User: The target is a lipoyl-binding domain-containing protein from an Actinomycetota bacterium.

Target sequence: MAIEIRLPALGQTADEMEILSWIKQIGDRVSVAEALLVVETDKAQVEVESPDEGILIKIVAEPGQVLKTGDLVAYLGAEGETV

Starting minibinder: SRPTLKEVIQEQRDLKPEFYKIAKENGGSEKEARRYYIIQFSYAIALYAANGDKKKVAKQFRQNYSLVRKKLNPALQKILDDQLKSIEEEARLQ

Predicted starting complex, target first:
């Protein structure tokens, strides 16, 4: 069953974040706490770490998108699983 | 030796004003400058993440650039088209 990866709270008041780059690609296995992507907040460029383990099966958020805390960015799942 | 992810991110932060300057000198709007900066940032991350696999770098650059190419003026398109060509040639020679 696929796990939703959502943008975490990365600071106090900055709700908007812009996707700069994915570090992991579709098909990559990820561990808990492994860096998935880099976002830009009003304060800094920040790594977003995975809260779970699995294979990155789908990327929803693209570089250049502006998103908020709680927005869906990707799915983790089993090898070959689709969403 | 190999830079850490944090060092790569810091270098791109330091280069941000230069990327904006290049884009604006080529007629880019503020939004176009940001798109150009994000492409260059993602290229640096691809170099880090690919760990020497130049074909992987080329694929990621082409993918990221294709998302925004239509939203860039012709001068910036030419710069990035030329950059992509160079990256793909390096991948072919690997």

Model: All structures and binding effects discussed here are computed predictions, not experimental measurements.

User: What do the binder mutations R13L and A49L do in the first round?

Model: They are predicted to impair binding severely. In the starting binder, Arg13 on helix 1 hydrogen-bonds to target Gln45, and Ala49 on helix 2 grazes target Ile23. The variant cannot be placed reliably, so its contacts are unknown, but leucine's side chain cannot supply that hydrogen bond. The start remains the baseline.

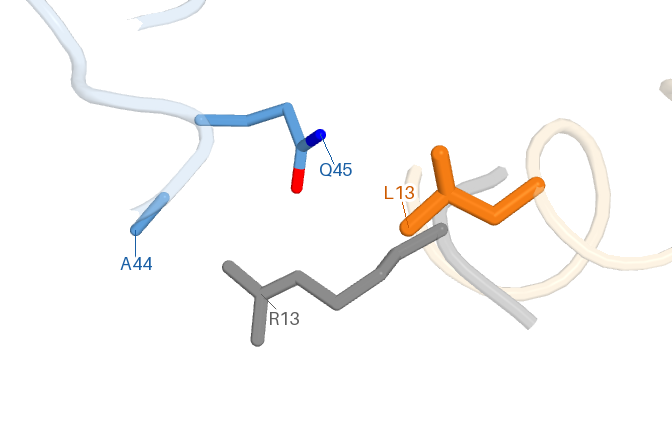
R13L near target Ala44 and Gln45, with the old side chain gray, the new one orange and target residues blue. Each close-up shows one of several predicted models, with close polar atoms joined by dashes; some don't hold up in repeat predictions, and the text doesn't count them.

User: What about L5Q with I38F?

Model: This pair is predicted to impair binding greatly. Binder Leu5 normally rests against target Ile23 and Glu47, and binder Ile38 against target Glu18, Leu20 and Pro63. No dependable complex emerges; glutamine may be too polar for the first site, or phenylalanine too bulky for the second.

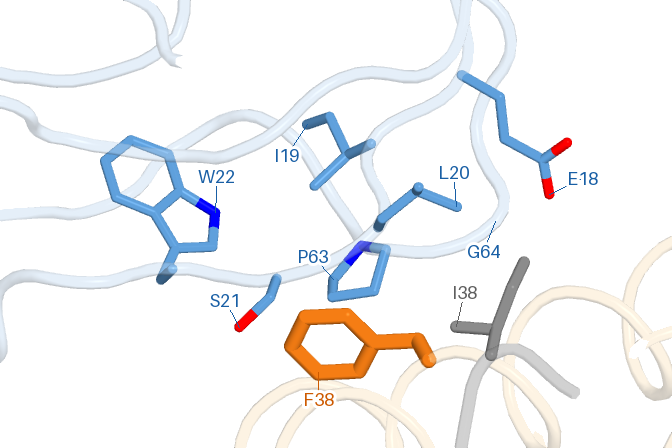
I38F beside target Glu18, Leu20 and Pro63.

User: And L5W with N64Q?

Model: A large impairment of binding is predicted. Binder Asn64, on helix 3, only brushes target Pro63, so crowding where Leu5 met target Ile23 is a tempting explanation. However, the variant's placement is uncertain, and neither mutation is tested alone.

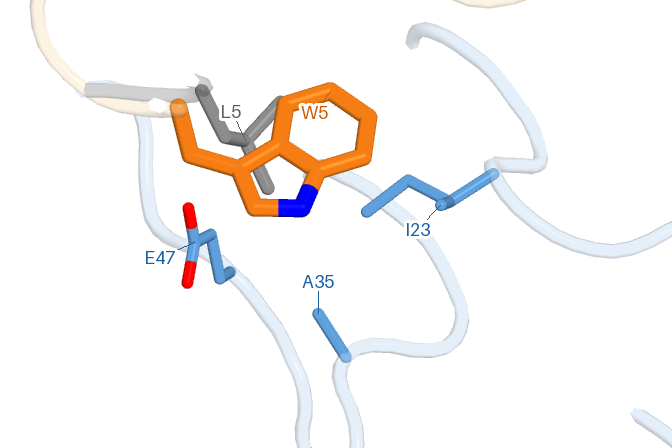
L5W with target Ile23, Ala35 and Glu47.

User: How do R13S and F41W fare?

Model: Predicted binding is essentially unchanged, and the baseline stays. Binder Ser13 keeps the hydrogen bond to target Gln45, while Trp41 covers target Leu20, Val38 and Gln45 as phenylalanine did, suggesting room for a larger ring. Binder Tyr37 gains a hydrogen bond to target Glu40, but binder Ile38 and Leu67 lose their packing against target Leu20 and Glu62, respectively.

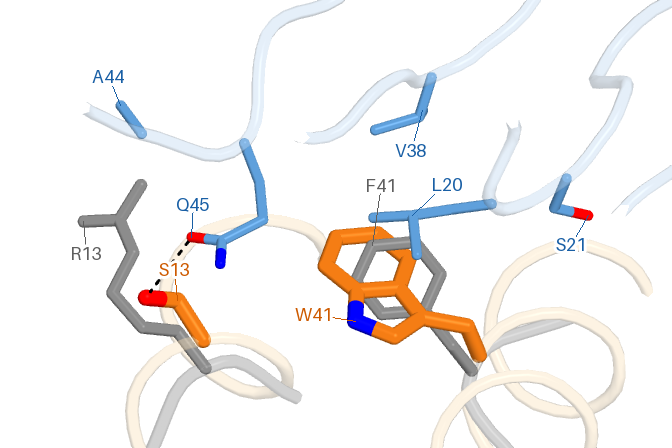
F41W and R13S among target Leu20, Val38 and Gln45.

User: What happens with L5K and I38R?

Model: They are predicted to impair binding sharply, and the bound arrangement is unresolved. Although both positions lie near target glutamates, positive charges probably substitute poorly for the hydrocarbon that covered target Ile23, Leu20 and Pro63.

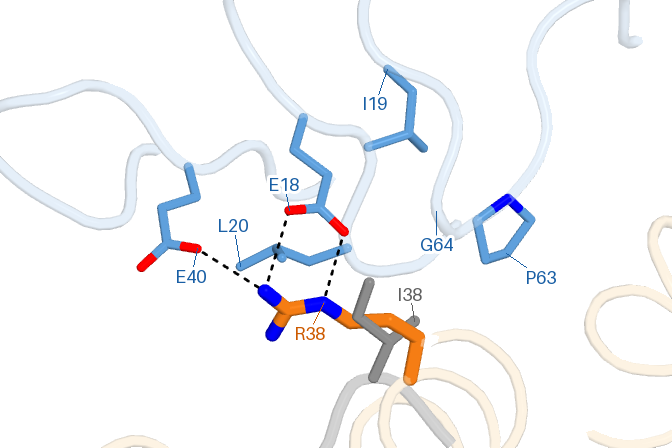
I38R near target Glu18, Leu20, Glu40 and Pro63.

User: How about R13H and R34L?

Model: These are predicted to impair binding. Binder Arg34, on helix 2, forms salt bridges with target Glu18 and Glu40, which leucine cannot do. His13 might also serve target Gln45 less well, though there is no trustworthy structure to check.

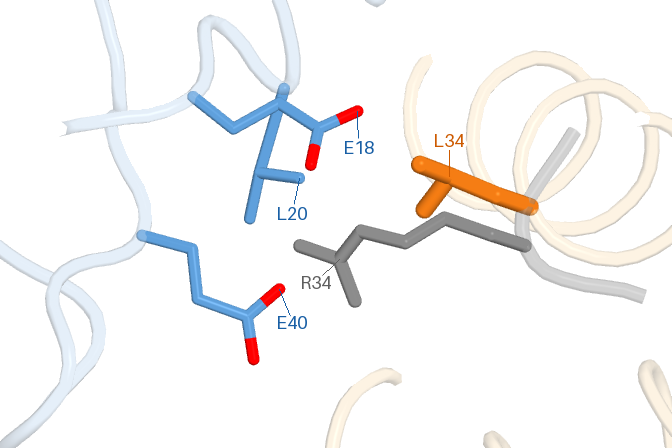
R34L beside target Glu18, Leu20 and Glu40.

User: What if F41W comes with R13Q?

Model: That combination is predicted to impair binding heavily, leaving no reliable complex. It differs from the tolerated R13S and F41W variant only at binder position 13, so glutamine fares worse than serine alongside Trp41. Both can hydrogen-bond, and the contacts do not explain the gap.

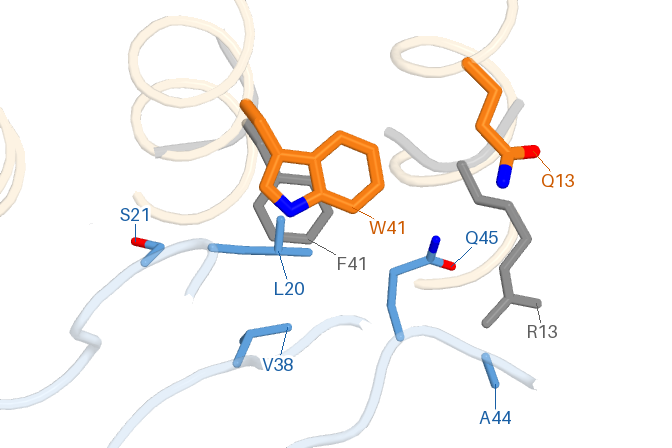
F41W and R13Q with target Leu20, Val38 and Gln45.

User: And R34T with F41Y?

Model: Binding is predicted to be strongly impaired. Threonine cannot reproduce Arg34's salt bridges, and tyrosine may bring a hydroxyl into the greasy patch at target Leu20 and Val38. Both ideas are inferred from the old contacts, since the new ones are uncertain.

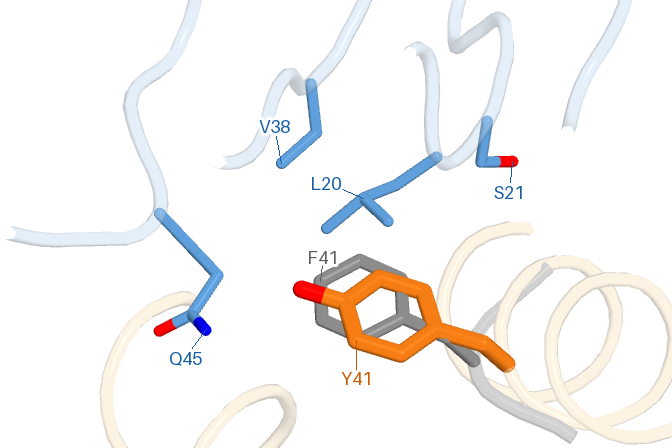
F41Y near target Leu20, Ser21, Val38 and Gln45.

User: What do R34N and I45E do?

Model: They too are predicted to impair binding severely, with no clear docking position. Binder Ile45, on helix 2, ordinarily lies against target Ser21 and Ile23. Putting an acid there while removing Arg34's positive charge plausibly suits this glutamate-rich surface badly.

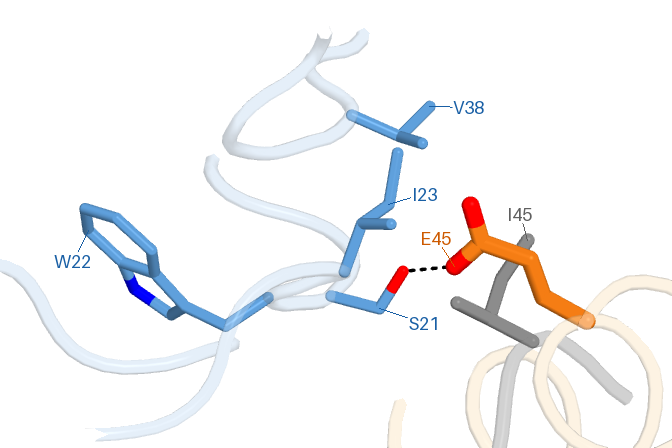
I45E beside target Ser21, Trp22, Ile23 and Val38.

User: What about Y36F and V68L?

Model: This pair is predicted to improve binding greatly and becomes the baseline. Binder position 36, on helix 2, has no lasting target contact before or after. On helix 3, Leu68 just reaches target Pro63, where valine made no steady contact, and binder Phe41 gains packing against target Ser21. Better seating of the helices is possible, but these small contact changes hardly explain so large a gain.

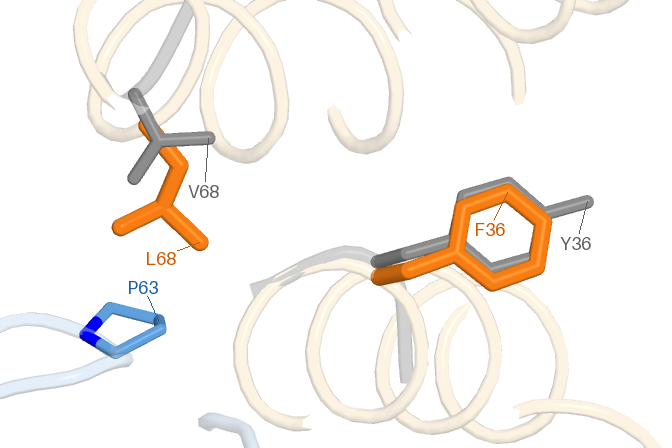
V68L and Y36F with target Pro63.

User: How does that baseline respond to K6N and K16N?

Model: The mutations are predicted to impair binding greatly. These helix 1 lysines formed salt bridges with target Glu47 and Glu40, respectively; Asn6 now only skims Glu47, and Asn16 has no steady partner. Binder Ile9 and Arg34 also lose packing against target Glu47 and Glu18. A new hydrogen bond from binder Gln60 to the backbone of target Trp22 apparently cannot compensate.

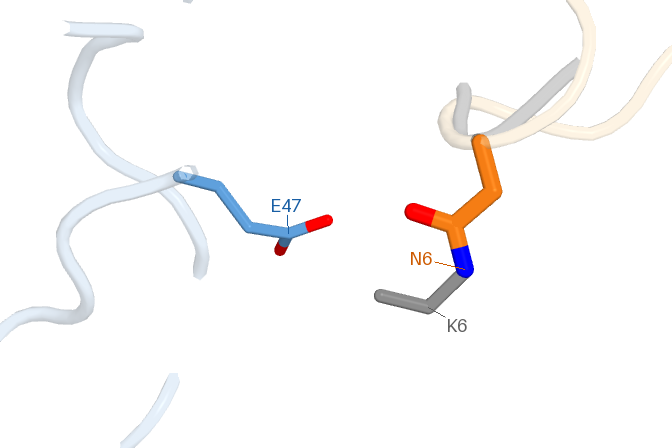
K6N beside target Glu47.

User: And K16R with S42N?

Model: Together they are predicted to impair binding. Arg16 preserves the salt bridge to target Glu40. Where binder Ser42 made only glancing contact, asparagine hydrogen-bonds to target Ser21 and the Leu20 backbone, and lies against Ser21 and Pro63. Yet binder Phe41 loses its packing with target Gln45, and binder Gln60 its hydrogen bond to target Gln25, so the local gains may cost fit elsewhere.

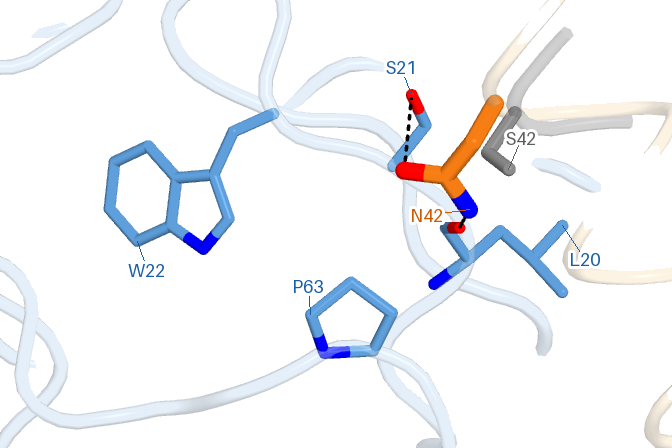
S42N among target Leu20, Ser21, Trp22 and Pro63.

User: What comes of L47Q and L67R?

Model: They are predicted to improve binding, and both join the baseline. On helix 3, Arg67 keeps leucine's contact with target Glu62, adds packing against target Pro63 and hydrogen-bonds to that proline's backbone. Binder Ser42 also settles against target Ser21. Binder position 47 stays off the interface, so a long, positive side chain beside an acidic loop is the likelier cause, though it is not isolated.

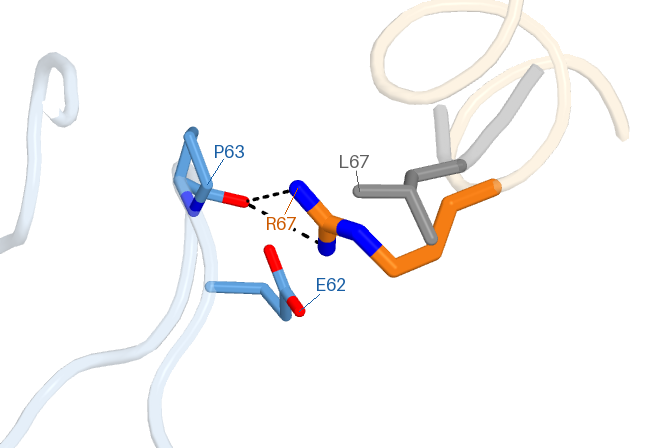
L67R with target Glu62 and Pro63.

User: How about R34H and Q60L?

Model: This round is predicted to impair binding substantially. His34 still touches target Glu18 and hydrogen-bonds to it, but the salt bridges to Glu18 and Glu40 disappear. Leu60 meets target Gln25 as glutamine did. Binder Ile38 loses packing with target Glu18 and Pro63, and binder Phe41 with target Ser21, suggesting that helix 2 sits less snugly.

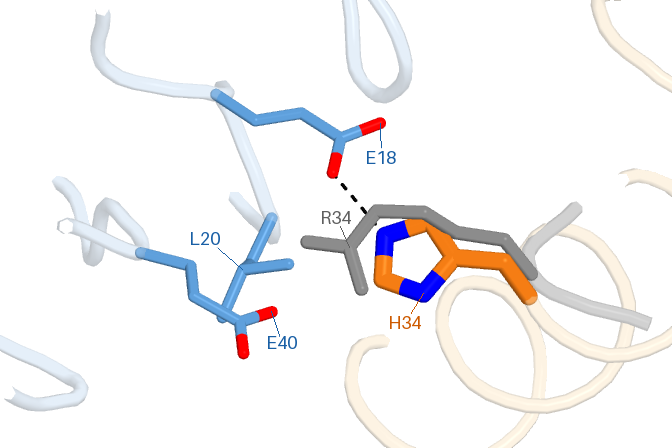
R34H near target Glu18, Leu20 and Glu40.

User: And R34Y with K56N?

Model: Severely impaired binding is the prediction, with no convincing placement. Binder Lys56 only grazed target Gln25 and Asp28, so losing Arg34's salt bridges probably matters more, although both mutations remove positive charge near target acids.

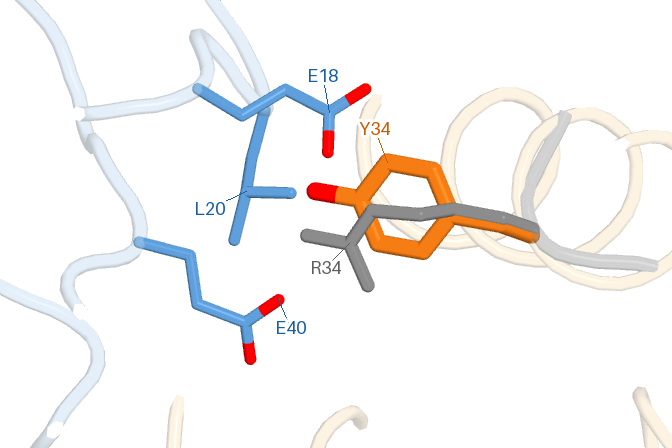
R34Y laid onto the earlier design's pose, beside target Glu18, Leu20 and Glu40.

User: What do Q10K and R35A do?

Model: They are predicted to improve binding and are carried into the baseline. Neither binder position, on helices 1 and 2 respectively, steadily contacts the target before or after. Binder Ala49 now nestles against target Ile23, hinting at an indirect adjustment, but the contacts leave the cause open.

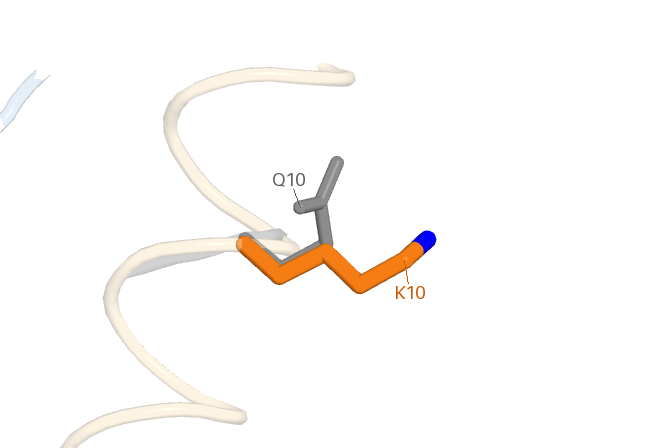
Q10K, with no target residue close enough to be drawn.

User: What about L5V with I38F?

Model: The pair is predicted to impair binding sharply, and the new contacts cannot be determined. Both residues remain hydrophobic, so shape seems to matter: valine may fall short of target Ile23, or phenylalanine may crowd target Leu20 and Pro63.

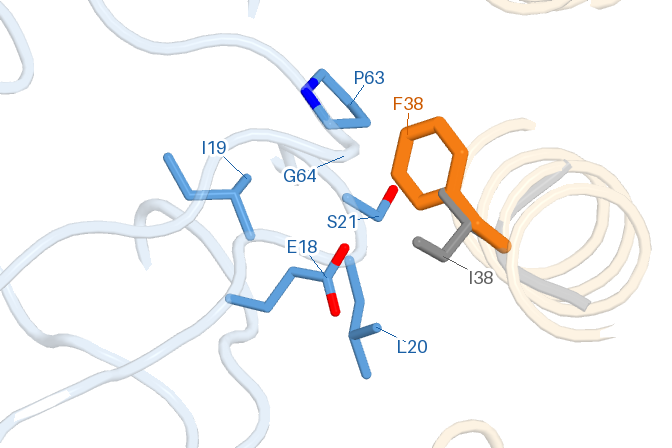
I38F laid onto the earlier design's pose, near target Glu18, Leu20 and Pro63.

User: How do A49P and R67I fare?

Model: Predicted binding is greatly impaired. In the current baseline, binder Arg67 makes a salt bridge with target Glu62 as well as its backbone hydrogen bond to target Pro63; isoleucine retains only packing against Glu62. Pro49 has a fainter contact with target Ile23 than alanine had, and may distort helix 2.

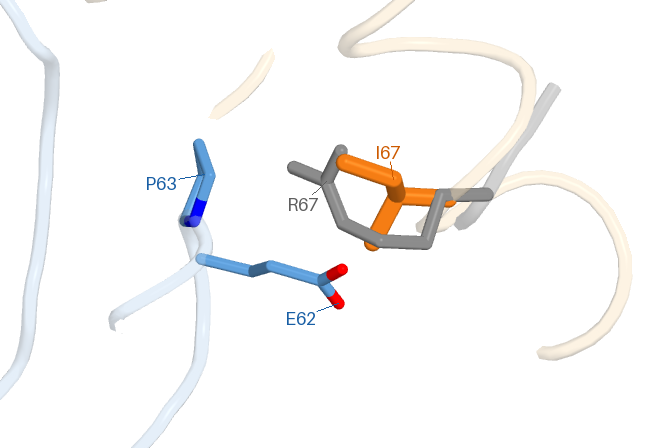
R67I beside target Glu62 and Pro63.

User: And I38N with I45H?

Model: These are predicted to impair binding drastically, without a well-defined complex. The two isoleucines covered target Leu20, Pro63 and Ile23, and more polar replacements probably match those nonpolar surfaces poorly.

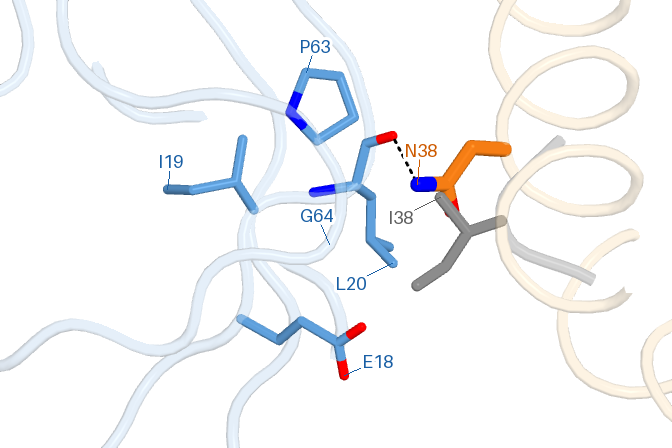
I38N with target Glu18, Leu20 and Pro63.

User: Which design comes out best overall?

Model: The baseline carrying Y36F, V68L, L47Q, L67R, Q10K and R35A. Together these mutations are predicted to improve binding greatly over the start, and the interface is modelled with confidence.

Final minibinder: SRPTLKEVIKEQRDLKPEFYKIAKENGGSEKEARAFYIIQFSYAIAQYAANGDKKKVAKQFRQNYSRLRKKLNPALQKILDDQLKSIEEEARLQ

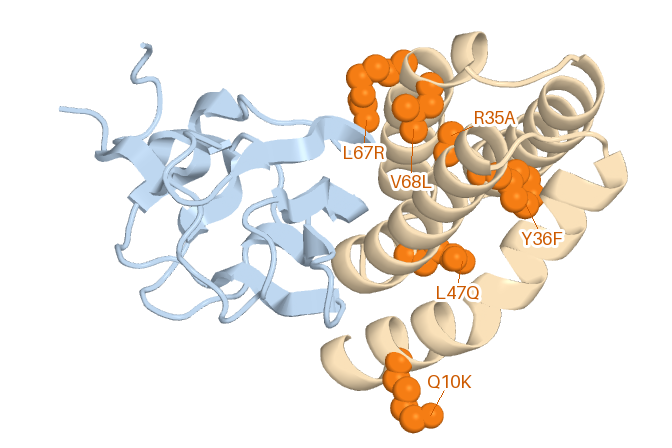
The whole final complex, with the target pale blue, the binder pale orange and side chains that differ from the start as orange spheres.

User: What does this target want from a binder?

Model: The predictions favor a closely fitted hydrophobic centre. On helix 2, that means Ile38 against target Leu20 and Pro63, an aromatic ring at position 41 over target Leu20 and Val38, and Ile45 and a small Ala49 against target Ile23. Helix 1 adds Leu5 and Ile9, covering target Ile23 and Val38.

Around that centre, they favor long, positive side chains facing the target's glutamates: binder Lys6 for Glu47, Lys16 for Glu40, Arg34 for both Glu18 and Glu40, and Arg67 for Glu62 and the neighbouring backbone. Positions with little or no target contact also deserve attention, since every retained pair includes at least one.

They disfavor removing those charges, making binder positions 5, 38 or 45 polar, resizing the side chains at 5 and 38, and adding hydrogen bonds at the expense of existing contacts. Because the mutations come in pairs, these broad patterns are better supported than the verdict on any single substitution.